Sixteen variants of a designed minibinder against a bacterial PDZ protein

The target was a PDZ domain-containing protein from the bacterium Stieleria neptunia, and the binder was a 72-residue minibinder. PDZ domains are best known for gripping the tail ends of other proteins. All the structures and binding outcomes described here came from a structure prediction model; none was measured at the bench.

Target sequence: MSLRICSILCLIAVLVSRSDAVEPVTSKRPVLGVAGVLYEFSTNNDTGVLVTNVIPGFPATNLWEVKGKPDGQKFKLVPDQDVIVEIDKIAIKNFHQLREYLRSLTQTKPEVPIVIVPKVGGERKQYFTQLVVTP

Starting binder sequence: SEEEYLRSYILGLIEVIEIVSSEPFVMRRVREFMNELRNTDDVSELRKLHRRTKRFATKMKGRYAAALAASQ

Computed backbone of the complex, before any changes:
């Protein structure tokens, strides 16, 4: 093992720290890691967000079903099948509303209910997610 | 309508870009895409914007996936 390699890594970290001293203060808002489109349910003219993208490494791949038990079985939103209809007990009618809710958050929310309706089969399901501020 | 669908899809692609990168040049491109989306009224122009936004989002997702794999 070379002390030279450790010294180089420390110098890089110091230089990055100095650069960050002049960067704007940022508070990353929690993100779910999804994008989607407007979806209209045929049965009642209600709408939601049909998921079109699920990004690995974000909460939408790591949902849980039982309140207070985030270490249980994990669930992932399925693109082109899962429709988001509610988050944090707020009805979500389109992607703009979902985006605005997420962008309004400034701190981690450890357990947020999210309600999904698969477009096939239609059964309403509630999951929980953690909305974490990412550095 | 096709317009509503395209606007929703383009906004979703912009969100993907924002999620996978915070680099200043990417954020400038995001602002440019948002401005174009707001100022585009024509469906044929929205189709073009959709393609350009999708191409950039695909590129940014690719960079993110490579970075994620390297960190594991």
């Amino acid at each position: 093992m070379s002390l030279r390699i450790c010294s180089i890594l420390c110098l890089i970290a110091v230089l990055v720290s100095r650069s960050d001293a002049v960067e704007p203060v940022t508070s990353k808002r929690p993100v779910l890691g999804v994008a989607g489109v407007l979806y209209e349910f045929s049965t009642n003219n209600d709408t939601g967000v049909l998921v079109t993208n699920v990004i690995p490494g974000f909460p939408a791949t790591n949902l849980w079903e039982v309140k207070g038990k985030p270490d249980g079985q994990k669930f992932k939103l399925v693109p082109d099948q899962d429709v988001i209809v509610e988050i944090d007990k707020i009805a979500i009618k389109n992607f703009h509303q979902l985006r605005e809710y997420l962008r309004s958050l400034t701190q981690t929310k450890p357990e947020v209910p999210i309600v999904i309706v698969p477009k096939v089969g239609g059964e309403r399901k509630q999951y929980f997610t953690q909305l974490v501020v990412t550095p | 309508s096709e317009e509503e669908y395209l606007r929703s899809y383009i906004l979703g692609l912009i969100e993907v870009i924002e999620i996978v990168s915070s680099e200043p040049f990417v954020m400038r491109r995001v602002r440019e895409f948002m401005n174009e989306l707001r100022n585009t009224d024509d469906v044929s122009e929205l189709r073009k914007l959709h393609r350009r936004t999708k191409r950039f989002a695909t590129k940014m997702k690719g960079r993110y996936a490579a970075a994620l794999a390297a960190s594991q």

The site on the target combined a strand running from Val34 to Leu38, a helix carrying Phe95, His96 and Arg99, and a loop from Ile55 to Phe58, with Thr52 and Asn53 just before it. Most of the surface was greasy, with a positive charge at Arg99. The starting binder was modelled with helix 1 across the site: its Tyr5 and Tyr9 sat on the target's Val37, its Leu11 and Glu15 faced the target's helix, and its Ile19 reached the loop. Helix 3 added Lys61, Tyr64 and Leu68 near the target's Asn53, Ile55 and Pro56. Each variant below was compared with the best design so far, the baseline.

1. The first variant put phenylalanine in place of Lys61, on helix 3, and it ranked lower than the baseline. Lys61 had hydrogen-bonded to the target's Asn53. With Phe61 the model gave no trustworthy placement at the site. A likely reason is polarity: phenylalanine's side chain cannot hydrogen-bond to Asn53 as lysine's did. The starting design remained the baseline.

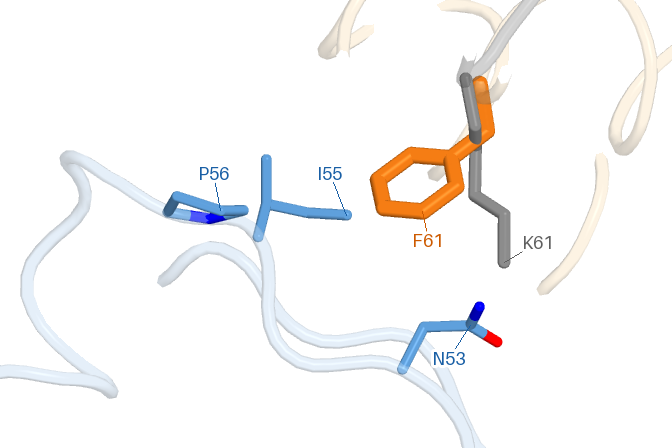
Phenylalanine in place of Lys61, with the old side chain in gray, the new one in orange and the target's Asn53, Ile55 and Pro56 in blue. Each close-up shows one of several predicted models, with close polar atoms joined by dashes; a bond that most other predictions lack is treated as absent in the text.

2. Next came a pair: glutamine in place of Glu15 on helix 1, and methionine in place of Tyr64 on helix 3. Computed binding went down sharply. Glu15 had packed against the target's Phe95 and formed a salt bridge with Arg99; Tyr64 had rested on Ile55 and Pro56 and hydrogen-bonded to the backbone of Pro56. Neither new contact set could be read reliably. Glutamine has no charge to offer Arg99, and methionine has no hydroxyl, so either loss may have hurt; the pair could not say which. The baseline stood.

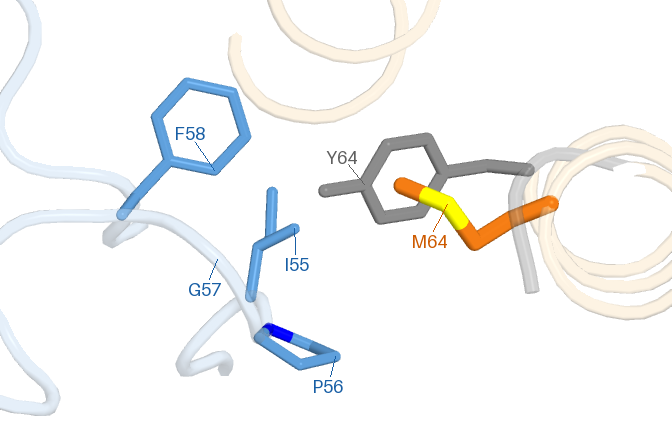
Methionine in place of Tyr64, laid onto the baseline's pose, with the target's Ile55, Pro56, Gly57 and Phe58.

3. This variant combined alanine in place of Val30, on helix 2, with tryptophan in place of Tyr64. The two swaps together were predicted to be strongly beneficial. Position 30 had no steady contact with the target before or after. Trp64 kept the hydrogen bond to the backbone of Pro56 and moved its packing from Ile55 and Pro56 to Phe58. The binder also shifted, so that Tyr9 gained Thr52 and Lys61 gained the backbone of Val54, while Leu11 lost His96 and Ile19 lost Gly33. The contacts did not show which swap deserved the credit. Both were carried into the new baseline.

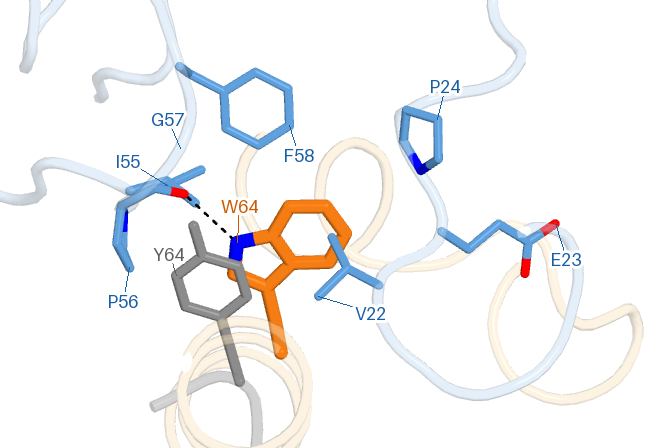
Tryptophan in place of Tyr64, with the target's Val22, Glu23, Pro24, Ile55, Pro56, Gly57 and Phe58.

4. With tyrosine in place of Leu11, on helix 1, the variant ranked far lower. In the baseline Leu11 had packed against the target's Phe95; for Tyr11 no dependable pose emerged. Tyrosine is bulkier than leucine and carries a polar hydroxyl, so a poor fit beside Phe95 is a reasonable inference. The swap was dropped.

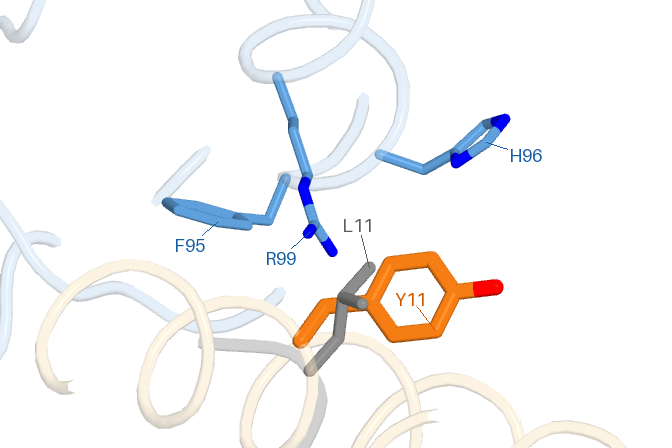
Tyrosine in place of Leu11, with the target's Phe95, His96 and Arg99.

5. Two swaps on helix 1 followed, aspartate in place of Ser8 and threonine in place of Glu15, and the modelled interface improved. Ser8 had only brushed the target's strand. Asp8 packed among Val37, Leu38, Asn94 and Phe95, and its side chain hydrogen-bonded to the backbone of Leu38, Phe95 and His96. Thr15 stayed on Phe95 but exchanged the old salt bridges with Arg99 and Arg103 for a hydrogen bond to Arg99. Leu11 regained His96 as the pose shifted. Asp8's new polar contacts may well have helped, though the pair left the credit shared. Both swaps joined the baseline.

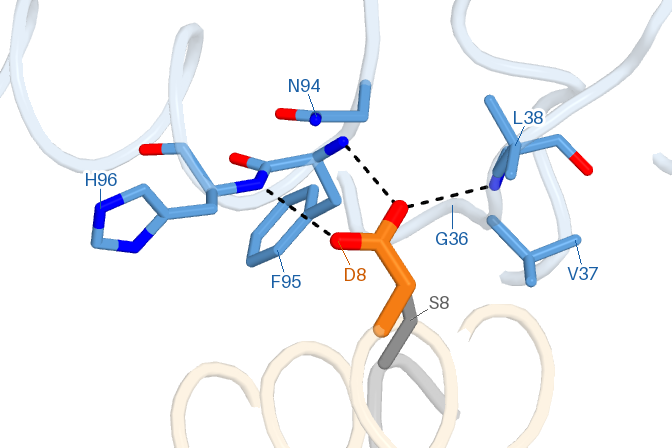
Aspartate in place of Ser8, with the target's Gly36, Val37, Leu38, Asn94, Phe95 and His96.

6. Isoleucine in place of Asp8 was then tried alongside proline in place of Ile19, both on helix 1. Predicted affinity decreased by a wide margin. Asp8 had held its three backbone hydrogen bonds, and Ile19 had packed on the target's Ile55 and Phe58; the variant's placement was too uncertain to compare. Isoleucine's side chain cannot hydrogen-bond, and proline tends to disrupt helices, so either could be to blame. The baseline was unchanged.

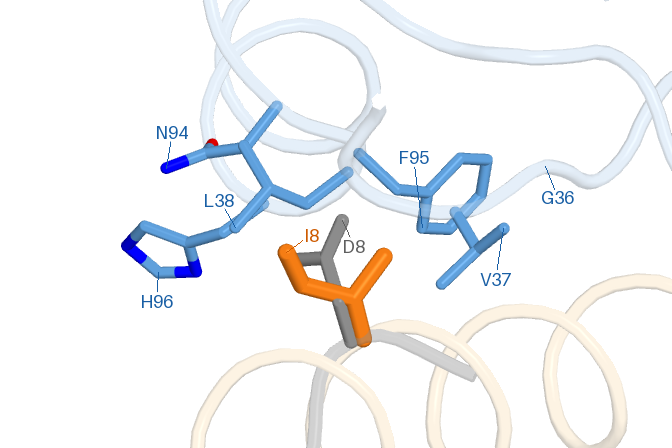
Isoleucine in place of Asp8, laid onto the baseline's pose, with the target's Gly36, Val37, Leu38, Asn94, Phe95 and His96.

7. Another helix 1 pair put glutamine in place of Tyr9 and proline in place of Leu13, and was predicted to be severely deleterious. Tyr9 had packed on the target's Val37 and Thr52, whereas Leu13 had come only lightly near Asn53. The model offered no firm pose for the variant. The loss of an aromatic ring and the arrival of a helix-disrupting proline are both plausible causes, and this test did not separate them. Neither swap was kept.

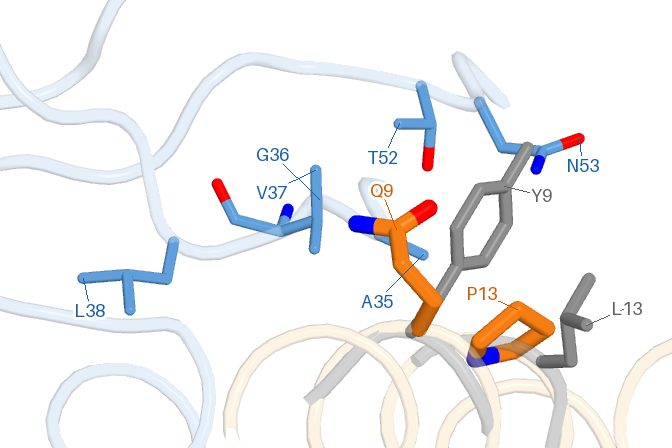
Glutamine in place of Tyr9 and proline in place of Leu13, laid onto the baseline's pose, with the target's Ala35, Gly36, Val37, Leu38, Thr52 and Asn53.

8. Asparagine in place of Tyr9, tested alone, ranked far below the baseline. This time the contacts could be read. Asn9 still touched the target's Val37 but no longer reached Thr52, and nearby Asp8 lost its packing on Asn94 and its hydrogen bond to the backbone of His96. Asparagine is smaller than tyrosine and has no ring, which probably left this patch less well covered. Tyr9 stayed.

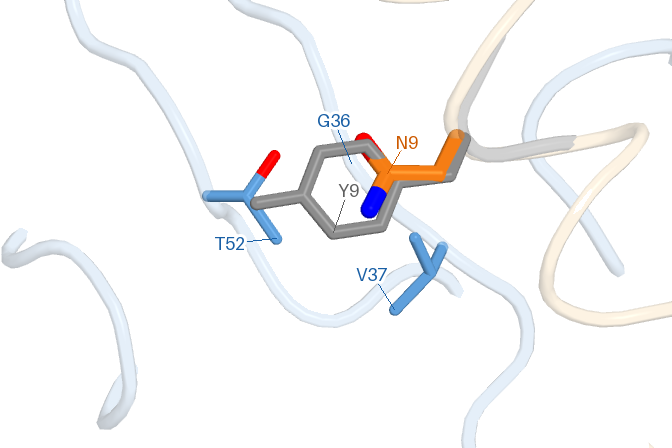
Asparagine in place of Tyr9, with the baseline binder laid onto the new pose and the target's Gly36, Val37 and Thr52.

9. The next variant carried phenylalanine in place of Leu11 and arginine in place of Ile19. The modelled interface deteriorated badly. Leu11 had been packing on the target's Phe95, His96 and Arg99, and Ile19 on Ile55 and Phe58, but the new side chains could not be placed with confidence. Arginine's charge suits a greasy contact poorly, which may explain part of the drop; the share due to Phe11 stayed unknown. The baseline held.

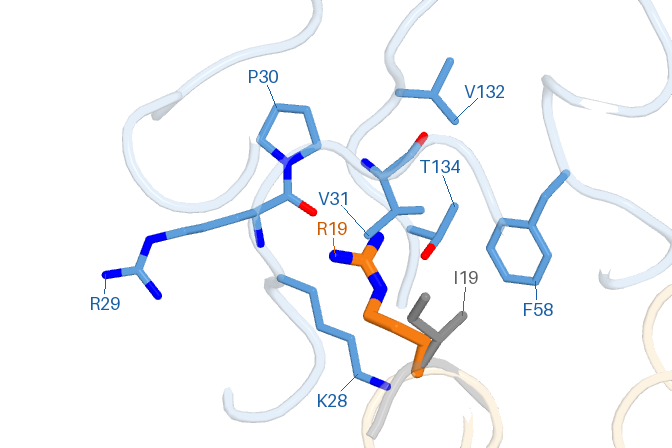
Arginine in place of Ile19, laid onto the baseline's pose, with the target's Lys28, Arg29, Pro30, Val31, Phe58, Val132 and Thr134.

10. Aspartate in place of Glu18 came together with tryptophan in place of Ile19, and computed binding fell steeply. Glu18 had made a salt bridge with the target's Arg99; Asp18 lost it and merely neared Leu15 of the target. Trp19 kept Ile55, gave up Phe58 and picked up Val22. The whole binder shifted, and Asp8 lost its contacts with Leu38 and Asn94, while Tyr9 found Asp80 and Lys61 packed on Asn53. Tryptophan's bulk may have forced the shift, but the lost salt bridge could matter too. Both swaps were set aside.

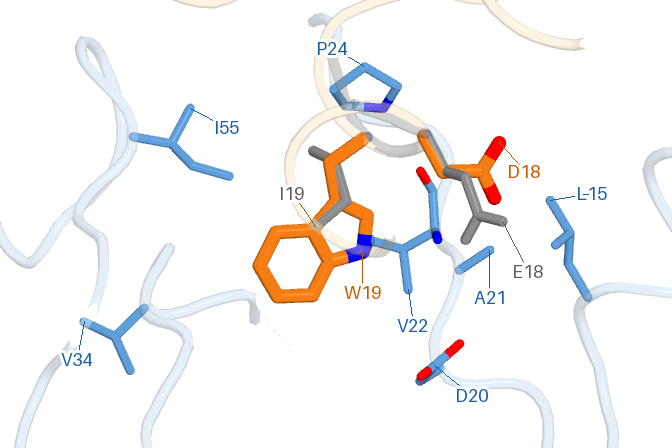
Tryptophan in place of Ile19 and aspartate in place of Glu18, with the baseline binder laid onto the new pose and the target's Leu15, Asp20, Ala21, Val22, Pro24, Val34 and Ile55.

11. Methionine in place of Asp8, on its own, was predicted to be strongly deleterious. The baseline's Asp8 had hydrogen-bonded to the backbone of the target's Leu38, Phe95 and His96, and the variant gave no reliable pose. Methionine is greasy and uncharged, so it probably could not replace those polar contacts. Asp8 remained in the baseline.

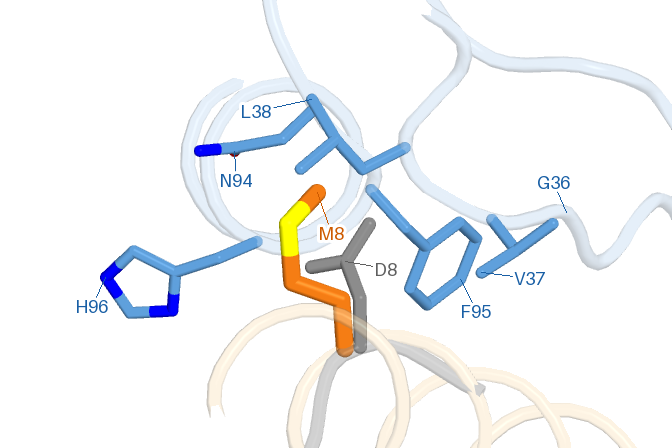
Methionine in place of Asp8, laid onto the baseline's pose, with the target's Gly36, Val37, Leu38, Asn94, Phe95 and His96.

12. Isoleucine in place of Ser22, in a loop, and arginine in place of Lys61 made the next pair, which was predicted to be neutral. Position 22 had no steady contact with the target either way. Arg61 kept both of lysine's hydrogen bonds, to Asn53 and to the backbone of Val54, and Ile19 also gained Val31. Both residues at position 61 are long and positively charged, which fits the unchanged ranking. With no gain, the baseline was left as it was.

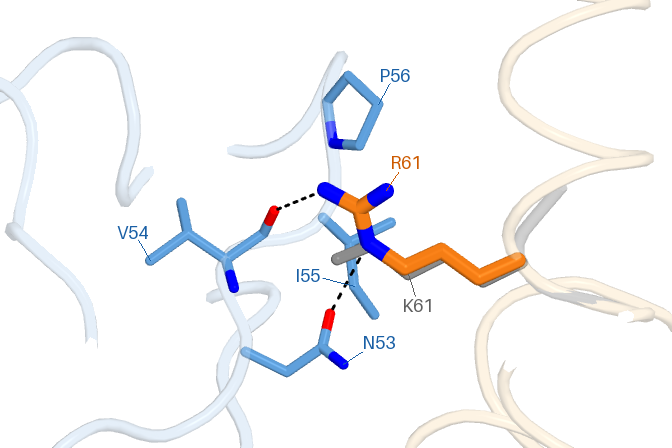
Arginine in place of Lys61, with the target's Asn53, Val54, Ile55 and Pro56.

13. Alanine in place of Glu4 and asparagine in place of Leu11, both on helix 1, ranked much lower together. Glu4 had only grazed the target's Leu38, while Leu11 had packed on Phe95, His96 and Arg99. No solid pose came back. Asparagine is polar and gives less greasy surface to Phe95, a likely handicap, although the Glu4 swap was not tested apart. Neither was carried forward.

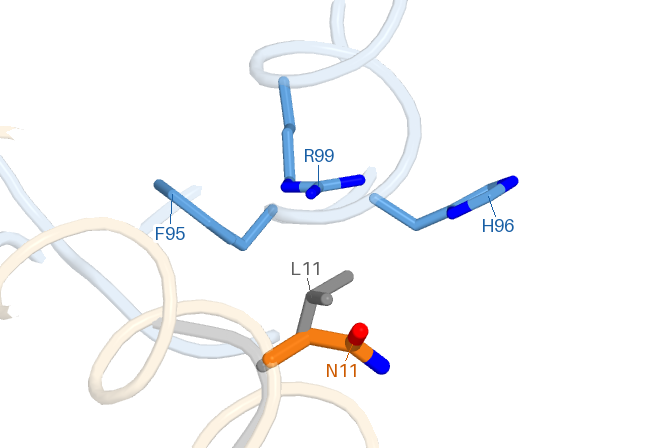
Asparagine in place of Leu11, laid onto the baseline's pose, with the target's Phe95, His96 and Arg99.

14. Here leucine took the place of Gly12 on helix 1, and tyrosine took the place of Trp64 on helix 3. Predicted affinity dropped heavily. Gly12 had lain lightly against the target's Ala35, Gly36 and Phe95; Trp64 had packed on Ile55, Pro56 and Phe58 and hydrogen-bonded to the backbone of Pro56. The variant's own contacts were unreadable. Leucine adds bulk where glycine had no side chain, so crowding was a fair suspicion, but not one this pair could prove. The baseline kept Gly12 and Trp64.

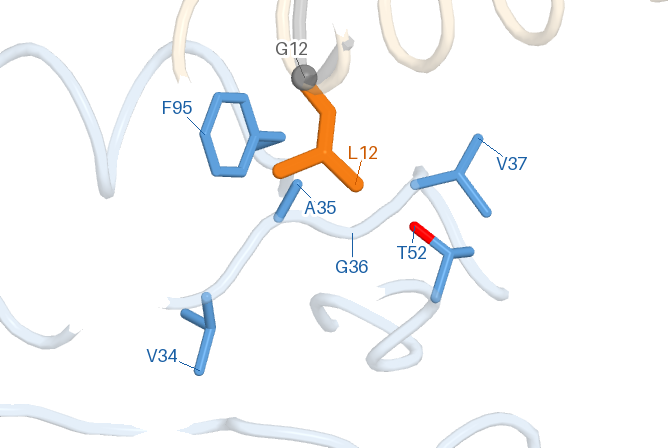
Leucine in place of Gly12, laid onto the baseline's pose, with the target's Val34, Ala35, Gly36, Val37, Thr52 and Phe95.

15. Tyrosine in place of Trp64 was then tested alone, and it ranked higher than the baseline. Tyr64 kept Ile55 and the hydrogen bond to the backbone of Pro56, but let go of its packing on Pro56 and Phe58. Elsewhere Ile19 gained Val31, Val16 lost Ile55 and Lys61 lost the backbone of Val54. On balance contacts were lost, so they do not explain the gain. The result did, however, point to Gly12Leu as the source of the previous variant's fall. Tyr64 entered the baseline.

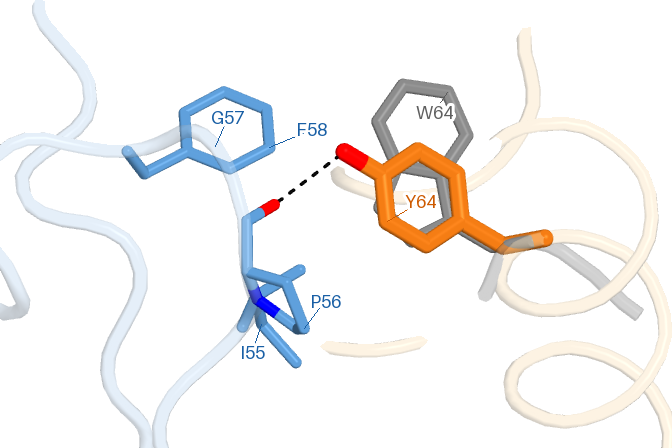
Tyrosine in place of Trp64, with the target's Ile55, Pro56, Gly57 and Phe58.

16. Alanine in place of Gly12, again a single swap, sent computed binding far down. Gly12 had touched the target's Ala35, Gly36 and Phe95 only lightly; Ala12 packed on Phe95, and no other contact changed. An added contact thus came with a much lower ranking. Even one methyl group may be too much in this spot, though the contacts alone do not prove it. Gly12 stayed.

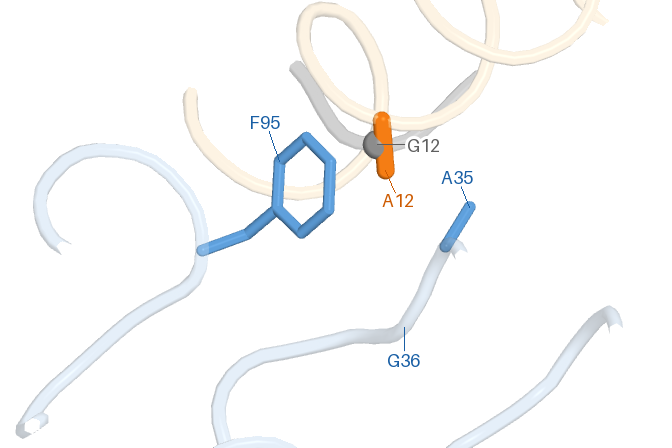
Alanine in place of Gly12, with the target's Ala35, Gly36 and Phe95.

The overall best was therefore the variant that returned tyrosine to position 64. It differed from the starting design by three swaps, Asp8, Thr15 and Ala30, and was predicted to bind far better than that start.

Final binder sequence: SEEEYLRDYILGLITVIEIVSSEPFVMRRAREFMNELRNTDDVSELRKLHRRTKRFATKMKGRYAAALAASQ

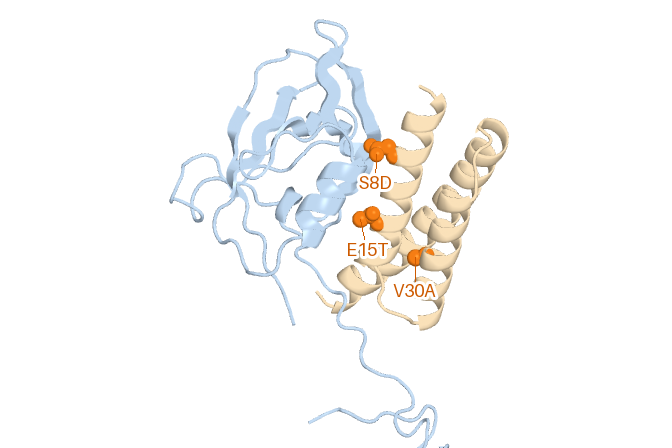
The whole final complex, with the target in pale blue, the binder in pale orange and the side chains that differ from the start as orange spheres.

What did this target want from a binder? The predictions favored a helix 1 that lay close and was polar only in certain places. Position 8 favored aspartate, hydrogen-bonded to the backbone of the target's Leu38, Phe95 and His96; methionine alone was far worse, and isoleucine failed in a pair. Position 9 favored tyrosine over Val37, since asparagine alone cost a great deal. Position 11 favored leucine against Phe95, His96 and Arg99: tyrosine failed alone, phenylalanine and asparagine in pairs. Position 12 favored glycine, and even alanine was too much.

Position 19 seemed to want isoleucine near Ile55 and Phe58, though proline, arginine and tryptophan were each tried only with a partner. Facing Arg99, threonine at 15 and glutamate at 18 served the final design, but neither was tested alone. On helix 3, position 61 favored a long, positively charged side chain near Asn53, with lysine and arginine about equal. Position 64 favored an aromatic residue able to hydrogen-bond to the backbone of Pro56; tyrosine beat tryptophan in the later baseline, while the earlier gain with tryptophan came alongside Ala30 and cannot be assigned.

The predictions advise against added bulk at position 12, greasy replacements for Asp8 and, more tentatively, proline within helix 1. Tyr5, Val16, Val20 and Leu68 also touched the target in the final model, but they were never varied, so their importance remains open.